Side-chain changes in an antibody Fv modelled against protoporphyrinogen oxidase

The starting design is an antibody Fv that sits across several loops and neighbouring helices of a gammaproteobacterial protoporphyrinogen oxidase, using all three heavy-chain CDRs and the first light-chain CDR. Every structure and outcome here is a computed view of the interface, not a laboratory measurement.

Target sequence: MKTLILFSTRDGQTREIASYLASELKELGIQTDVANVHRIEEPQWENYDRVVIGASIRYGHYHSAFQEFVKKHATRLNSMPSAFYSVNLVARKPEKRTPQTNSYARKFLMNSQWRPDRCAVIAGALALPTLSLV

Starting design: VH: QVQLVQSGAEVKKPGASVKVSCKGSGYTFTKENIHWVRQAPGQRLEWIGEIDPLYDDTKYNQKFKGRVTLTVDISASTAYMELSSLRSEDTAVYYCARDGEDTGIRSLGIWGQGTLVTVSS VL: DVVMTQSPLSLPVTPGEPASISCRSSQSLLQYDANTFLNWYLQKPGQSPQLLIYGASNRFSGVPDRFSGSGSGTDFTLKISRVEAEDVGVYYCMQGLELPPTFGQGTKVEIK

Modelled complex:
């Protein structure tokens, strides 16, 4: 059983979460590959049983490269177990963790053809202890 | 401590080019974007562009019509702004600025000391 | 481009008294009823700008708590609860939602 973990970030925290998930899955005996969405054109999908994709919101949006990746691969992503995690640094403060800050992930997924089985909104690396394992 | 230190003042003639440097220290240089902003005497601040040093990704203010080029040298922790075809109205103080750590917006939380560029008419 | 309009453009103050600066944008800076892309800066005489407030209401690290920001959509306010002599300079608002980011004209705060 092999999991592909993809990330799209520049601030490092989305990458840190991907590394954390890879480490936790490895302790459970699950092989993982971690790759940057910005550096990969076509995954070897046949090598994986599931996929996790993380992306950060920057300047009010997910990076266009991430959005295009999801658009291009939505059918394949929907054919396997998948999860999405969204990193929103503005939501780090307790008073900023409102239903409205979940709107970026919700509106992105509503406007895409991808339907992940799980979705989480994360306030950077400081929220890692509270993140449920997939 | 996080610092941005810019190159010294420049005097140029119309039609020339100028290249201003901005050296970052006290942080991992690829962690945050570098913005360039100018201020002509007695005028408001004007955003020139931004560069993401991690992905070599740039955005420019269209006002400069391709006269500006932003680059980085990651090994030297230095960003550069080159402005070509200089005009007298390009006389300004040019600043580099970095976003505040993990704000996720164009916060421009850390500023260089500024570089005066004078274009003699 | 999004036009940022400040008022007043000149604000003489007496130390110890409150001060208030207004900023208006030509379009909403609120995204998804969630985040607001408005910042406030102070440029002290002879210095680079310094960030005071980001995201309409978040005080940047090291900024005194006498500075506060509020507002929604298109109308924003920076308040100084008790002005000190070191608060003199030019205050700017900036929007960072639409490219290019744009600044207001500035509000010059000076001691009477």
């Amino acid at each position: 059983m092999k999991t592909l973990i993809l990330f799209s970030t520049r601030d490092g925290q989305t990458r840190e979460i991907a590394s954390y998930l890879a480490s936790e899955l490895k302790e459970l005996g699950i092989q993982t590959d971690v790759a940057n969405v910005h550096r990969i054109e076509e995954p070897q999908w046949e090598n994986y049983d599931r996929v996790v994709i993380g992306a950060s919101i920057r300047y009010g949006h997910y990076h266009s490269a991430f959005q295009e990746f999801v658009k291009k691969h939505a059918t394949r992503l929907n054919s396997m177990p998948s999860a999405f995690y969204s990193v929103n640094l503005v939501a780090r403060k307790p008073e900023k963790r409102t239903p409205q800050t979940n709107s970026y992930a919700r509106k992105f997924l509503m406007n895409s053809q991808w339907r992940p089985d799980r979705c989480a909104v994360i306030a950077g690396a400081l929220a890692l202890p509270t993140l449920s394992l997939v | 401590q996080v610092q941005l230190v810019q190159s010294g003042a420049e005097v140029k003639k119309p039609g020339a080019s100028v290249k201003v440097s901005c050296k970052g220290s006290g942080y991992t240089f690829t962690k945050e974007n570098i913005h360039w902003v100018r201020q002509a005497p007695g005028q408001r601040l004007e955003w020139i562009g931004e560069i993401d040093p991690l992905y070599d990704d740039t955005k420019y203010n269209q006002k400069f019509k391709g006269r500006v080029t932003l680059t980085v040298d990651i090994s030297a922790s230095t960003a550069y702004m080159e402005l070509s075809s200089l005009r007298s109205e390009d006389t300004a103080v040019y600043y580099c600025a970095r976003d505040g750590e993990d704000t996720g917006i164009r916060s421009l939380g850390i500023w260089g000391q500024g570089t005066l560029v004078t274009v003699s008419s | 481009d999004v036009v940022m309009t400040q008022s007043p453009l000149s604000l003489p103050v007496t130390p110890g008294e409150p001060a208030s600066i207004s900023c208006r944008s030509s379009q909403s800076l609120l995204q998804y009823d969630a985040n607001t892309f408005l910042n406030w800066y102070l440029q002290k005489p002879g210095q680079s700008p310094q960030l005071l407030i980001y995201g309409a209401s978040n005080r940047f690290s090291g900024v005194p708590d006498r500075f506060s920001g509020s507002g929604s959509g298109t109308d924003f306010t920076l308040k100084i609860s008790r002005v000190e002599a070191e608060d003199v300079g030019v205050y700017y608002c900036m929007q960072g939602l639409e490219l290019p980011p744009t600044f207001g004209q500035g509000t010059k705060v000076e001691i009477k």

Numbering is sequential along each chain and follows no antibody scheme. Target Tyr59 is surrounded by heavy-chain Asn33, His35, Asp99, Gly104 and Arg106 and light-chain Phe37. Target Arg10 meets CDR-H1 and CDR-H2, while CDR-L1 lies against the helix bearing target Ser103, Tyr104 and Lys107. Each design makes one change to the running best, initially this starting design.

The first change is heavy-chain Asp52 to Ile, in CDR-H2, where the aspartate lies against target Arg10 and forms a salt bridge with it. In this variant, predicted recognition of the target is poorer than in the running best. No reliable pose emerges, but isoleucine cannot pair with a positive charge, so the lost salt bridge is a likely cause. Aspartate stays.

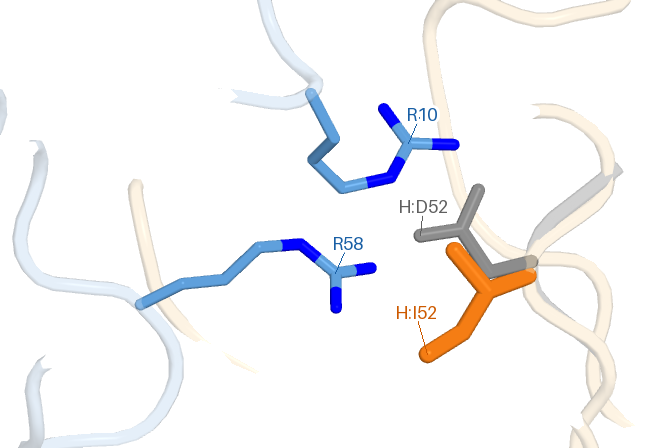
Heavy-chain Asp52 to Ile, laid onto the earlier pose, with the old side chain gray, the new one orange, and target Arg10 and Arg58 blue. Throughout, dashed lines are the polar contacts of just the one model drawn; the text counts only contacts that most of the models share.

Consider light-chain Tyr32 to Trp, in CDR-L1, where the tyrosine rests on target Ser103, Tyr104 and Lys107. Relative to the running best, predicted affinity is greatly lowered, and tyrosine is kept. The new contacts are uncertain, though the larger indole may not fit where the phenol lies along the helix.

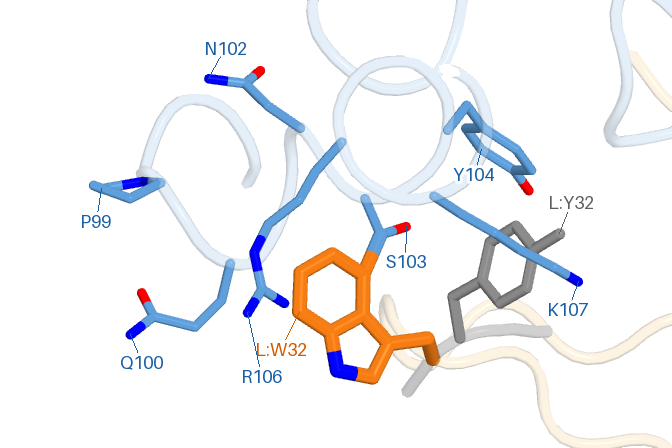
Light-chain Tyr32 to Trp, with nearby target residues including Ser103, Tyr104 and Lys107.

Heavy-chain Glu50 to Phe alters a CDR-H2 residue that only grazes target Tyr59. With this change, the binder is expected to bind much less avidly, so glutamate remains. The complex cannot be placed with confidence, and so slight an original contact does not explain the loss. Possibly the rigid ring crowds the space that receives the target tyrosine.

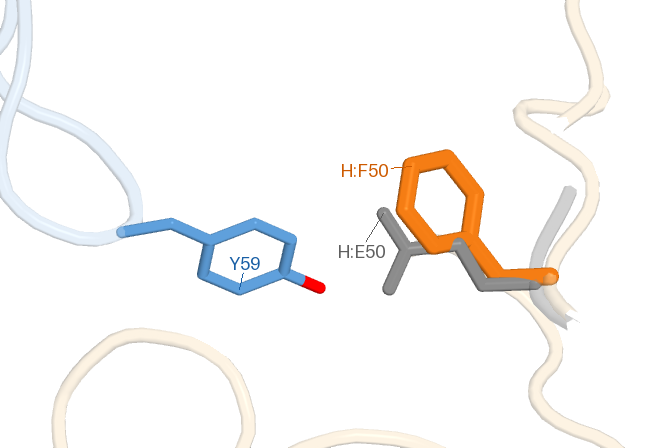
Heavy-chain Glu50 to Phe, overlaid on the earlier pose beside target Tyr59.

Light-chain Asp33 to Arg reverses a charge in CDR-L1, where the aspartate just brushes target Gln100. Relative to the running best, this design is predicted to bind worse and is set aside. The arginine does settle against target Gln100, so the contacts alone do not account for the result. A long, positive side chain may suit these surroundings less than a short acid.

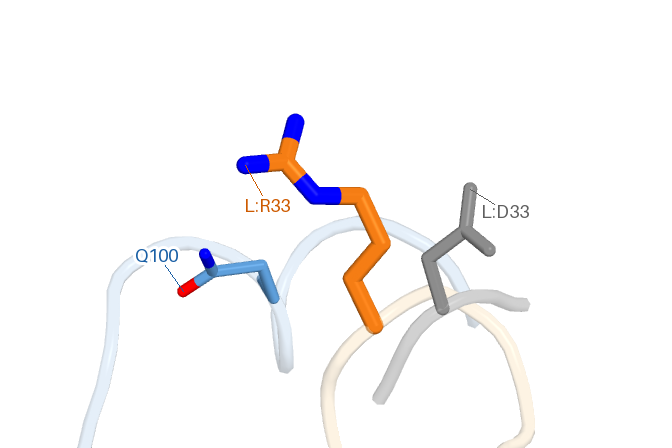
Light-chain Asp33 to Arg, next to target Gln100.

Heavy-chain Asp57 to Leu replaces a CDR-H2 residue that hydrogen-bonds to target His63. The computed binding verdict is unfavorable, and the change is dropped. There is no dependable pose to inspect, but leucine's side chain cannot hydrogen-bond, which suggests that the histidine needs a well-placed polar partner.

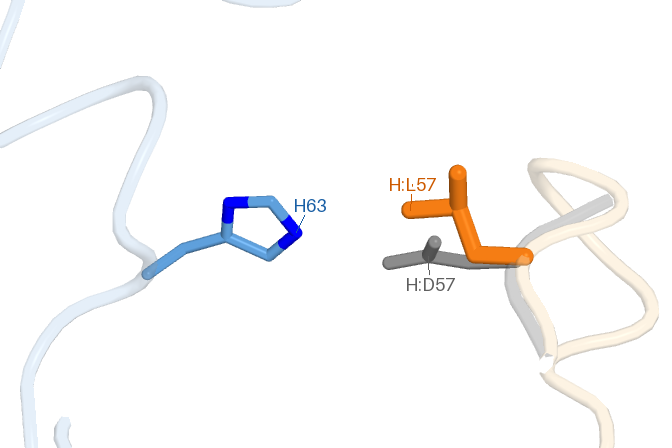
Heavy-chain Asp57 to Leu, superposed on the earlier pose with target His63.

Light-chain Asp33 to Phe puts an aromatic ring in place of the aspartate that skims target Gln100. The model reports severely impaired binding, and the starting design remains the running best. The binding geometry is unresolved, so the cause is unclear, although this change, like arginine, adds bulk and removes a negative charge.

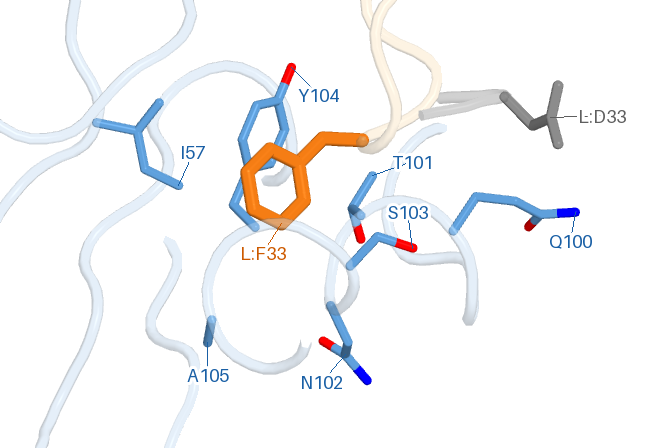
Light-chain Asp33 to Phe, laid onto the earlier pose near target Ile57 and Gln100 through Ala105.

Light-chain Ala34 to Met lengthens the adjacent CDR-L1 residue, which touches target Gln100. In this variant, predicted recognition is improved, and it becomes the running best. Methionine lies against target Val90, Lys96, Asn102, Ser103 and Tyr104, and its flexible, nonpolar chain probably fills space that a methyl group cannot. That apparently outweighs losses elsewhere: heavy-chain Asp99 gives up a salt bridge to target Arg58, and light-chain Asn35 no longer packs against target Val90 and Tyr104.

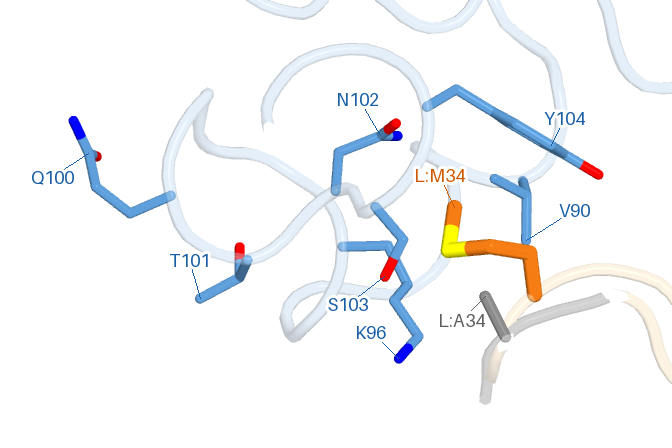
Light-chain Ala34 to Met, among target Val90, Lys96 and Gln100 through Tyr104.

With the methionine carried forward, consider light-chain Phe37 to Tyr, which adds a hydroxyl to a CDR-L1 ring resting on target Tyr59. Modelled affinity is sharply lowered, so phenylalanine stays. The prediction settles on no clear arrangement. A plausible reading is that the hydroxyl finds neither room nor a hydrogen-bonding partner here.

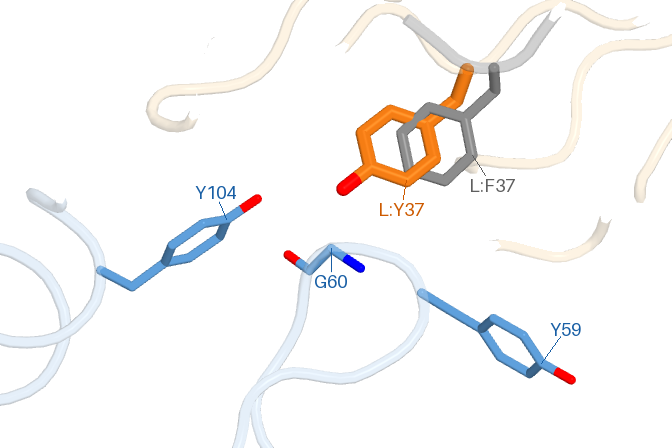
Light-chain Phe37 to Tyr, with target Tyr59, Gly60 and Tyr104.

Heavy-chain Asp57 to Glu adds a methylene to the acid that hydrogen-bonds to target His63. By the prediction, the binder may well bind more avidly, and this design becomes the running best. Glutamate bonds to the same histidine, so no new contact explains the gain. Its extra reach may allow a more relaxed geometry while preserving the carboxylate that leucine lacks.

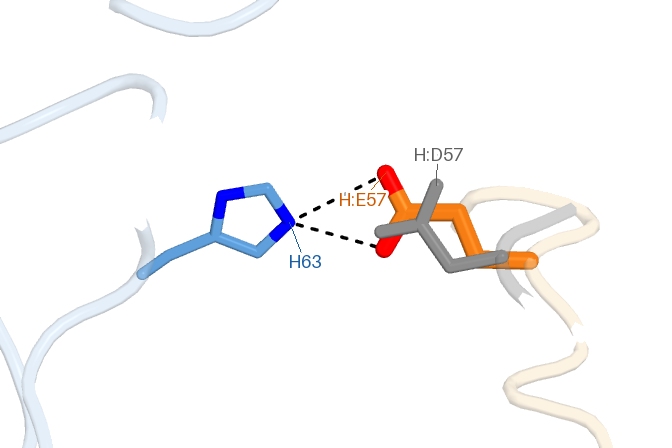
Heavy-chain Asp57 to Glu, beside target His63.

Heavy-chain Gly104 to Glu introduces a side chain in CDR-H3, where glycine makes a backbone-to-backbone hydrogen bond with target Tyr59. Relative to the running best, this design is predicted to bind better, and the change joins the two already kept. The backbone bond survives, while glutamate also lies against target Asn88 and Leu89 and hydrogen-bonds to the latter's backbone. It probably helps by adding an anchor without disturbing the existing one.

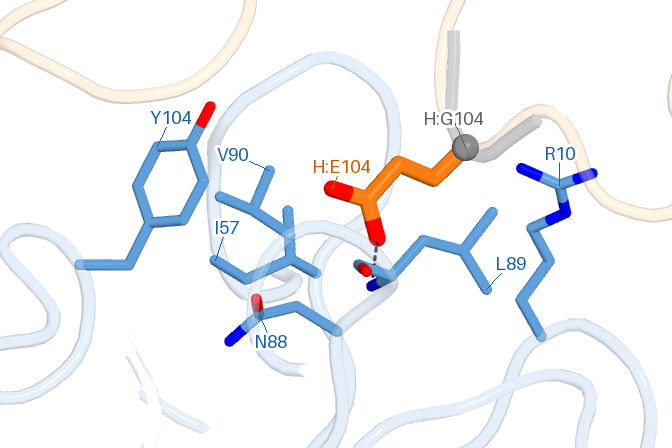
Heavy-chain Gly104 to Glu, with target residues including Ile57, Asn88, Leu89 and Val90.

Light-chain Met34 to Asp puts a short acid where methionine now contacts target Val90, Asn102, Ser103 and Tyr104. The predicted binding verdict is unfavorable, and methionine is retained. Aspartate still touches target Val90, and it forms a salt bridge with target Lys96 and a hydrogen bond with target Ser103. Elsewhere, light-chain Asp33 loses a backbone hydrogen bond to that lysine, while heavy-chain Tyr55 and Glu104 gain contacts with target Arg39 and Ile57, respectively. The new polar bonds seem not to repay the loss of methionine's broad packing.

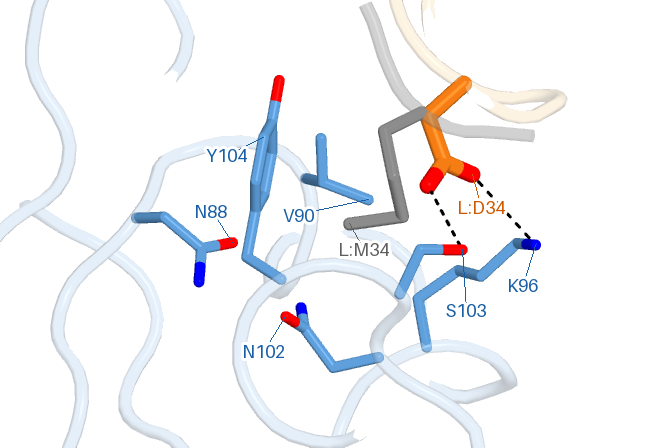
Light-chain Met34 to Asp, with target residues including Val90, Lys96 and Ser103.

Light-chain Asp33 to Leu replaces an aspartate that, in the running best, now makes a salt bridge and a backbone hydrogen bond with target Lys96 and a hydrogen bond with target Ser103. The model gives greatly impaired binding, so aspartate stays. Leucine scarcely reaches the lysine. Heavy-chain Tyr55 and Glu104 again pick up target Arg39 and Ile57, but heavy-chain Asp102 comes close to the like-charged target Asp11. Losing the polar network is the likely main cost, consistent with arginine and phenylalanine also falling short of aspartate here.

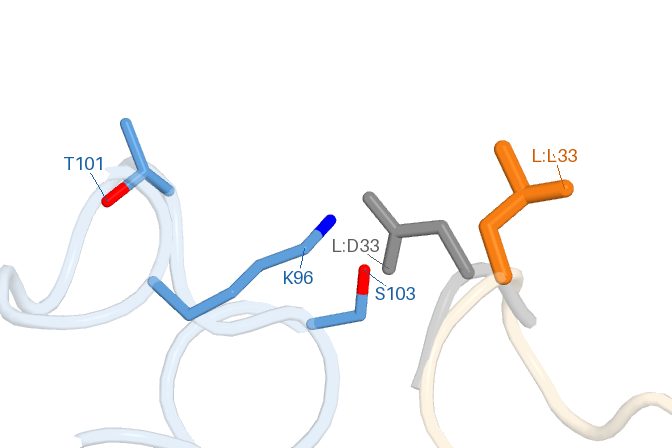
Light-chain Asp33 to Leu, near target Lys96, Thr101 and Ser103.

Heavy-chain Tyr55 to Phe removes the hydroxyl from a CDR-H2 residue that hydrogen-bonds to target Asn36 and the backbone of target Thr9 while leaning on target His38 and His63. Predicted recognition is poorer than in the running best, and tyrosine is kept. The ring still meets both histidines, but the hydrogen bonds vanish. New packing of heavy-chain Leu54 on target Arg10 and heavy-chain Glu104 on target Ile57 does not compensate, suggesting that the hydroxyl itself matters.

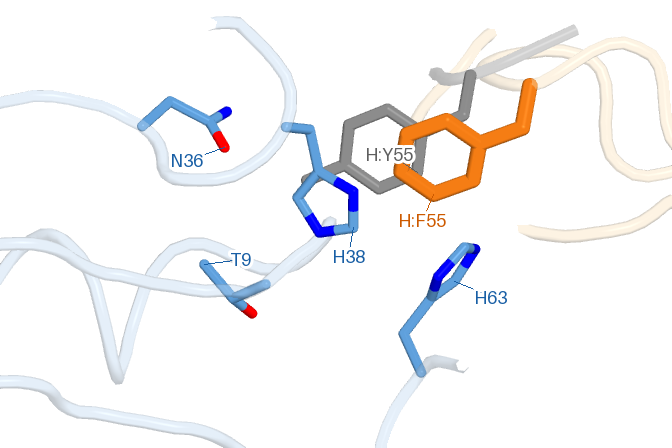
Heavy-chain Tyr55 to Phe, with target Thr9, Asn36, His38 and His63.

Consider light-chain Met34 to Gly, which removes the side chain lying against target Val90, Asn102, Ser103 and Tyr104. Computed affinity is far lower than for the running best, which stands. No trustworthy pose is available, but glycine presumably leaves that space empty and may also loosen CDR-L1.

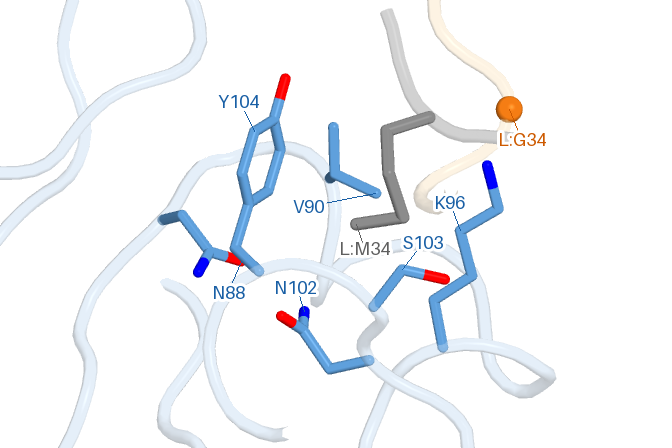
Light-chain Met34 to Gly, with target residues including Val90, Asn102, Ser103 and Tyr104.

Heavy-chain Glu104 to Ala trims the residue that contacts target Asn88 and Leu89 and hydrogen-bonds to the backbones of target Leu89 and Tyr59. With this change, the binder is expected to bind less avidly, and glutamate remains. Only the backbone bond to target Tyr59 persists, and heavy-chain Asp102 approaches the negative charge of target Asp11. This suggests that glutamate's advantage comes from its side-chain contacts, beyond simply replacing a flexible glycine.

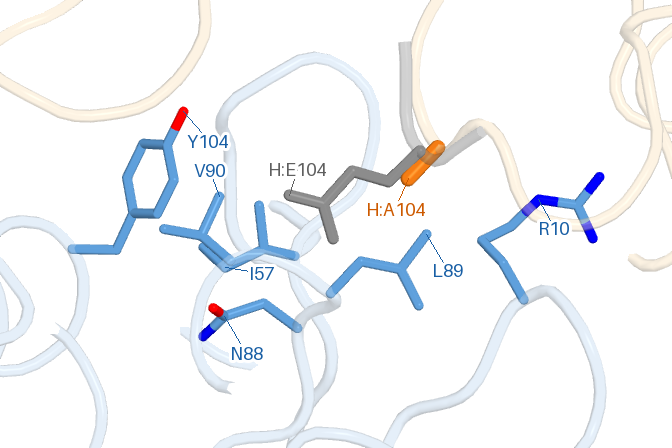
Heavy-chain Glu104 to Ala, with target residues including Ile57, Asn88 and Leu89.

Heavy-chain Glu104 to Met swaps the same glutamate, with its hold on target Asn88, Leu89 and Tyr59, for a nonpolar residue of similar length. Relative to the running best, it is predicted to bind worse and is not kept. Methionine preserves the backbone bond to target Tyr59 and touches target Asp11 and Leu89, but loses the contact with target Asn88 and the hydrogen bond to target Leu89. Heavy-chain Lys31 also leaves target Asp11, while heavy-chain Tyr55 gains target Arg39. Length alone appears insufficient without a polar tip to engage the target backbone.

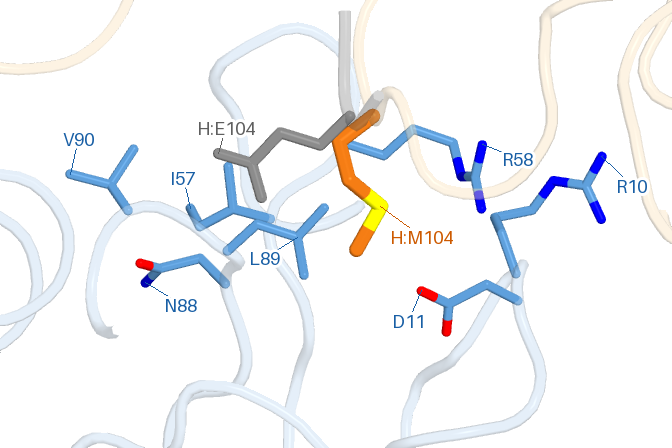
Heavy-chain Glu104 to Met, with target residues including Asp11, Asn88 and Leu89.

Heavy-chain Glu57 to Tyr exchanges the acid hydrogen-bonded to target His63 for a phenol. The model reports impaired binding, so glutamate stays. Tyrosine makes only glancing contact with target His63 and Ser64, probably because its rigid ring cannot put the hydroxyl where the carboxylate sits.

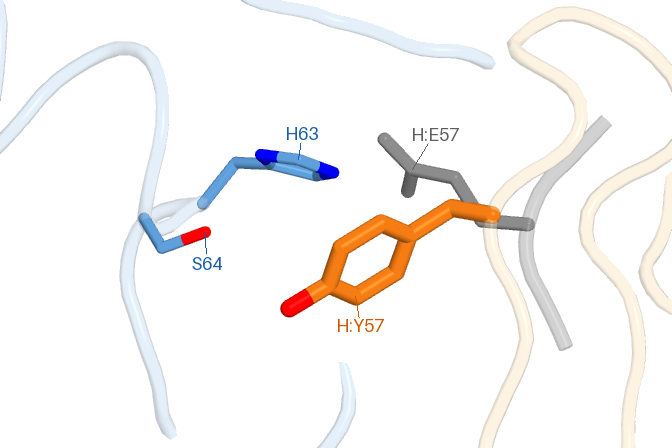
Heavy-chain Glu57 to Tyr, beside target His63 and Ser64.

The best design overall combines light-chain Ala34 to Met, heavy-chain Asp57 to Glu and heavy-chain Gly104 to Glu. It is predicted to bind far better than the starting design, and its interface is modelled with confidence.

Final design: VH: QVQLVQSGAEVKKPGASVKVSCKGSGYTFTKENIHWVRQAPGQRLEWIGEIDPLYDETKYNQKFKGRVTLTVDISASTAYMELSSLRSEDTAVYYCARDGEDTEIRSLGIWGQGTLVTVSS VL: DVVMTQSPLSLPVTPGEPASISCRSSQSLLQYDMNTFLNWYLQKPGQSPQLLIYGASNRFSGVPDRFSGSGSGTDFTLKISRVEAEDVGVYYCMQGLELPPTFGQGTKVEIK

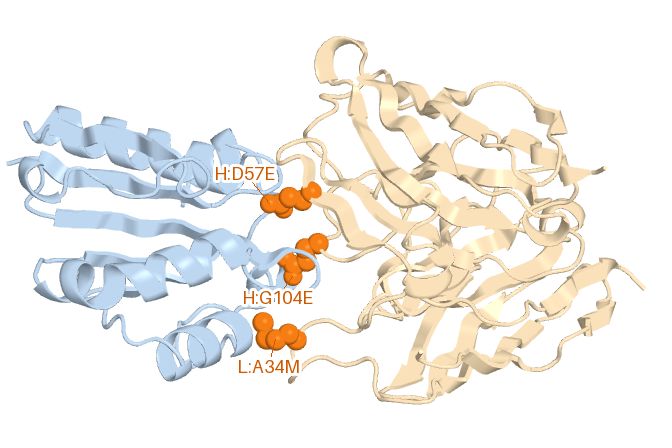
The whole final complex, with the target pale blue, the binder pale orange, and the side chains that differ from the start as orange spheres.

The predictions favor a binder that encloses target Tyr59 and holds the surfaces around it. Heavy-chain Asn33, His35 and Asp99 and the backbone of heavy-chain Glu104 hydrogen-bond to that residue, while heavy-chain Arg106 and light-chain Phe37 press against it. Along the helix around target Tyr104, the preferred light-chain residues are tyrosine at 32, aspartate at 33 to pair with target Lys96, and a long, flexible, nonpolar methionine at 34, supported by hydrogen bonds from light-chain Gln31 and Asn35.

On the heavy chain, the predictions favor polar groups with enough reach: tyrosine at 55 for target Thr9 and Asn36, glutamate at 57 for target His63, and glutamate at 104 for the backbone of target Leu89. Heavy-chain Glu50 and Asp52 are also preferred to the hydrophobic replacements tried, although neither is a prominent contact in the final complex. The changes to avoid, by these predictions, are trading the interface acids for nonpolar or aromatic residues, reversing the charge at light-chain 33, enlarging the rings at light-chain 32 and 37, removing the hydroxyl at heavy-chain 55, and shortening the side chains at light-chain 34 or heavy-chain 104.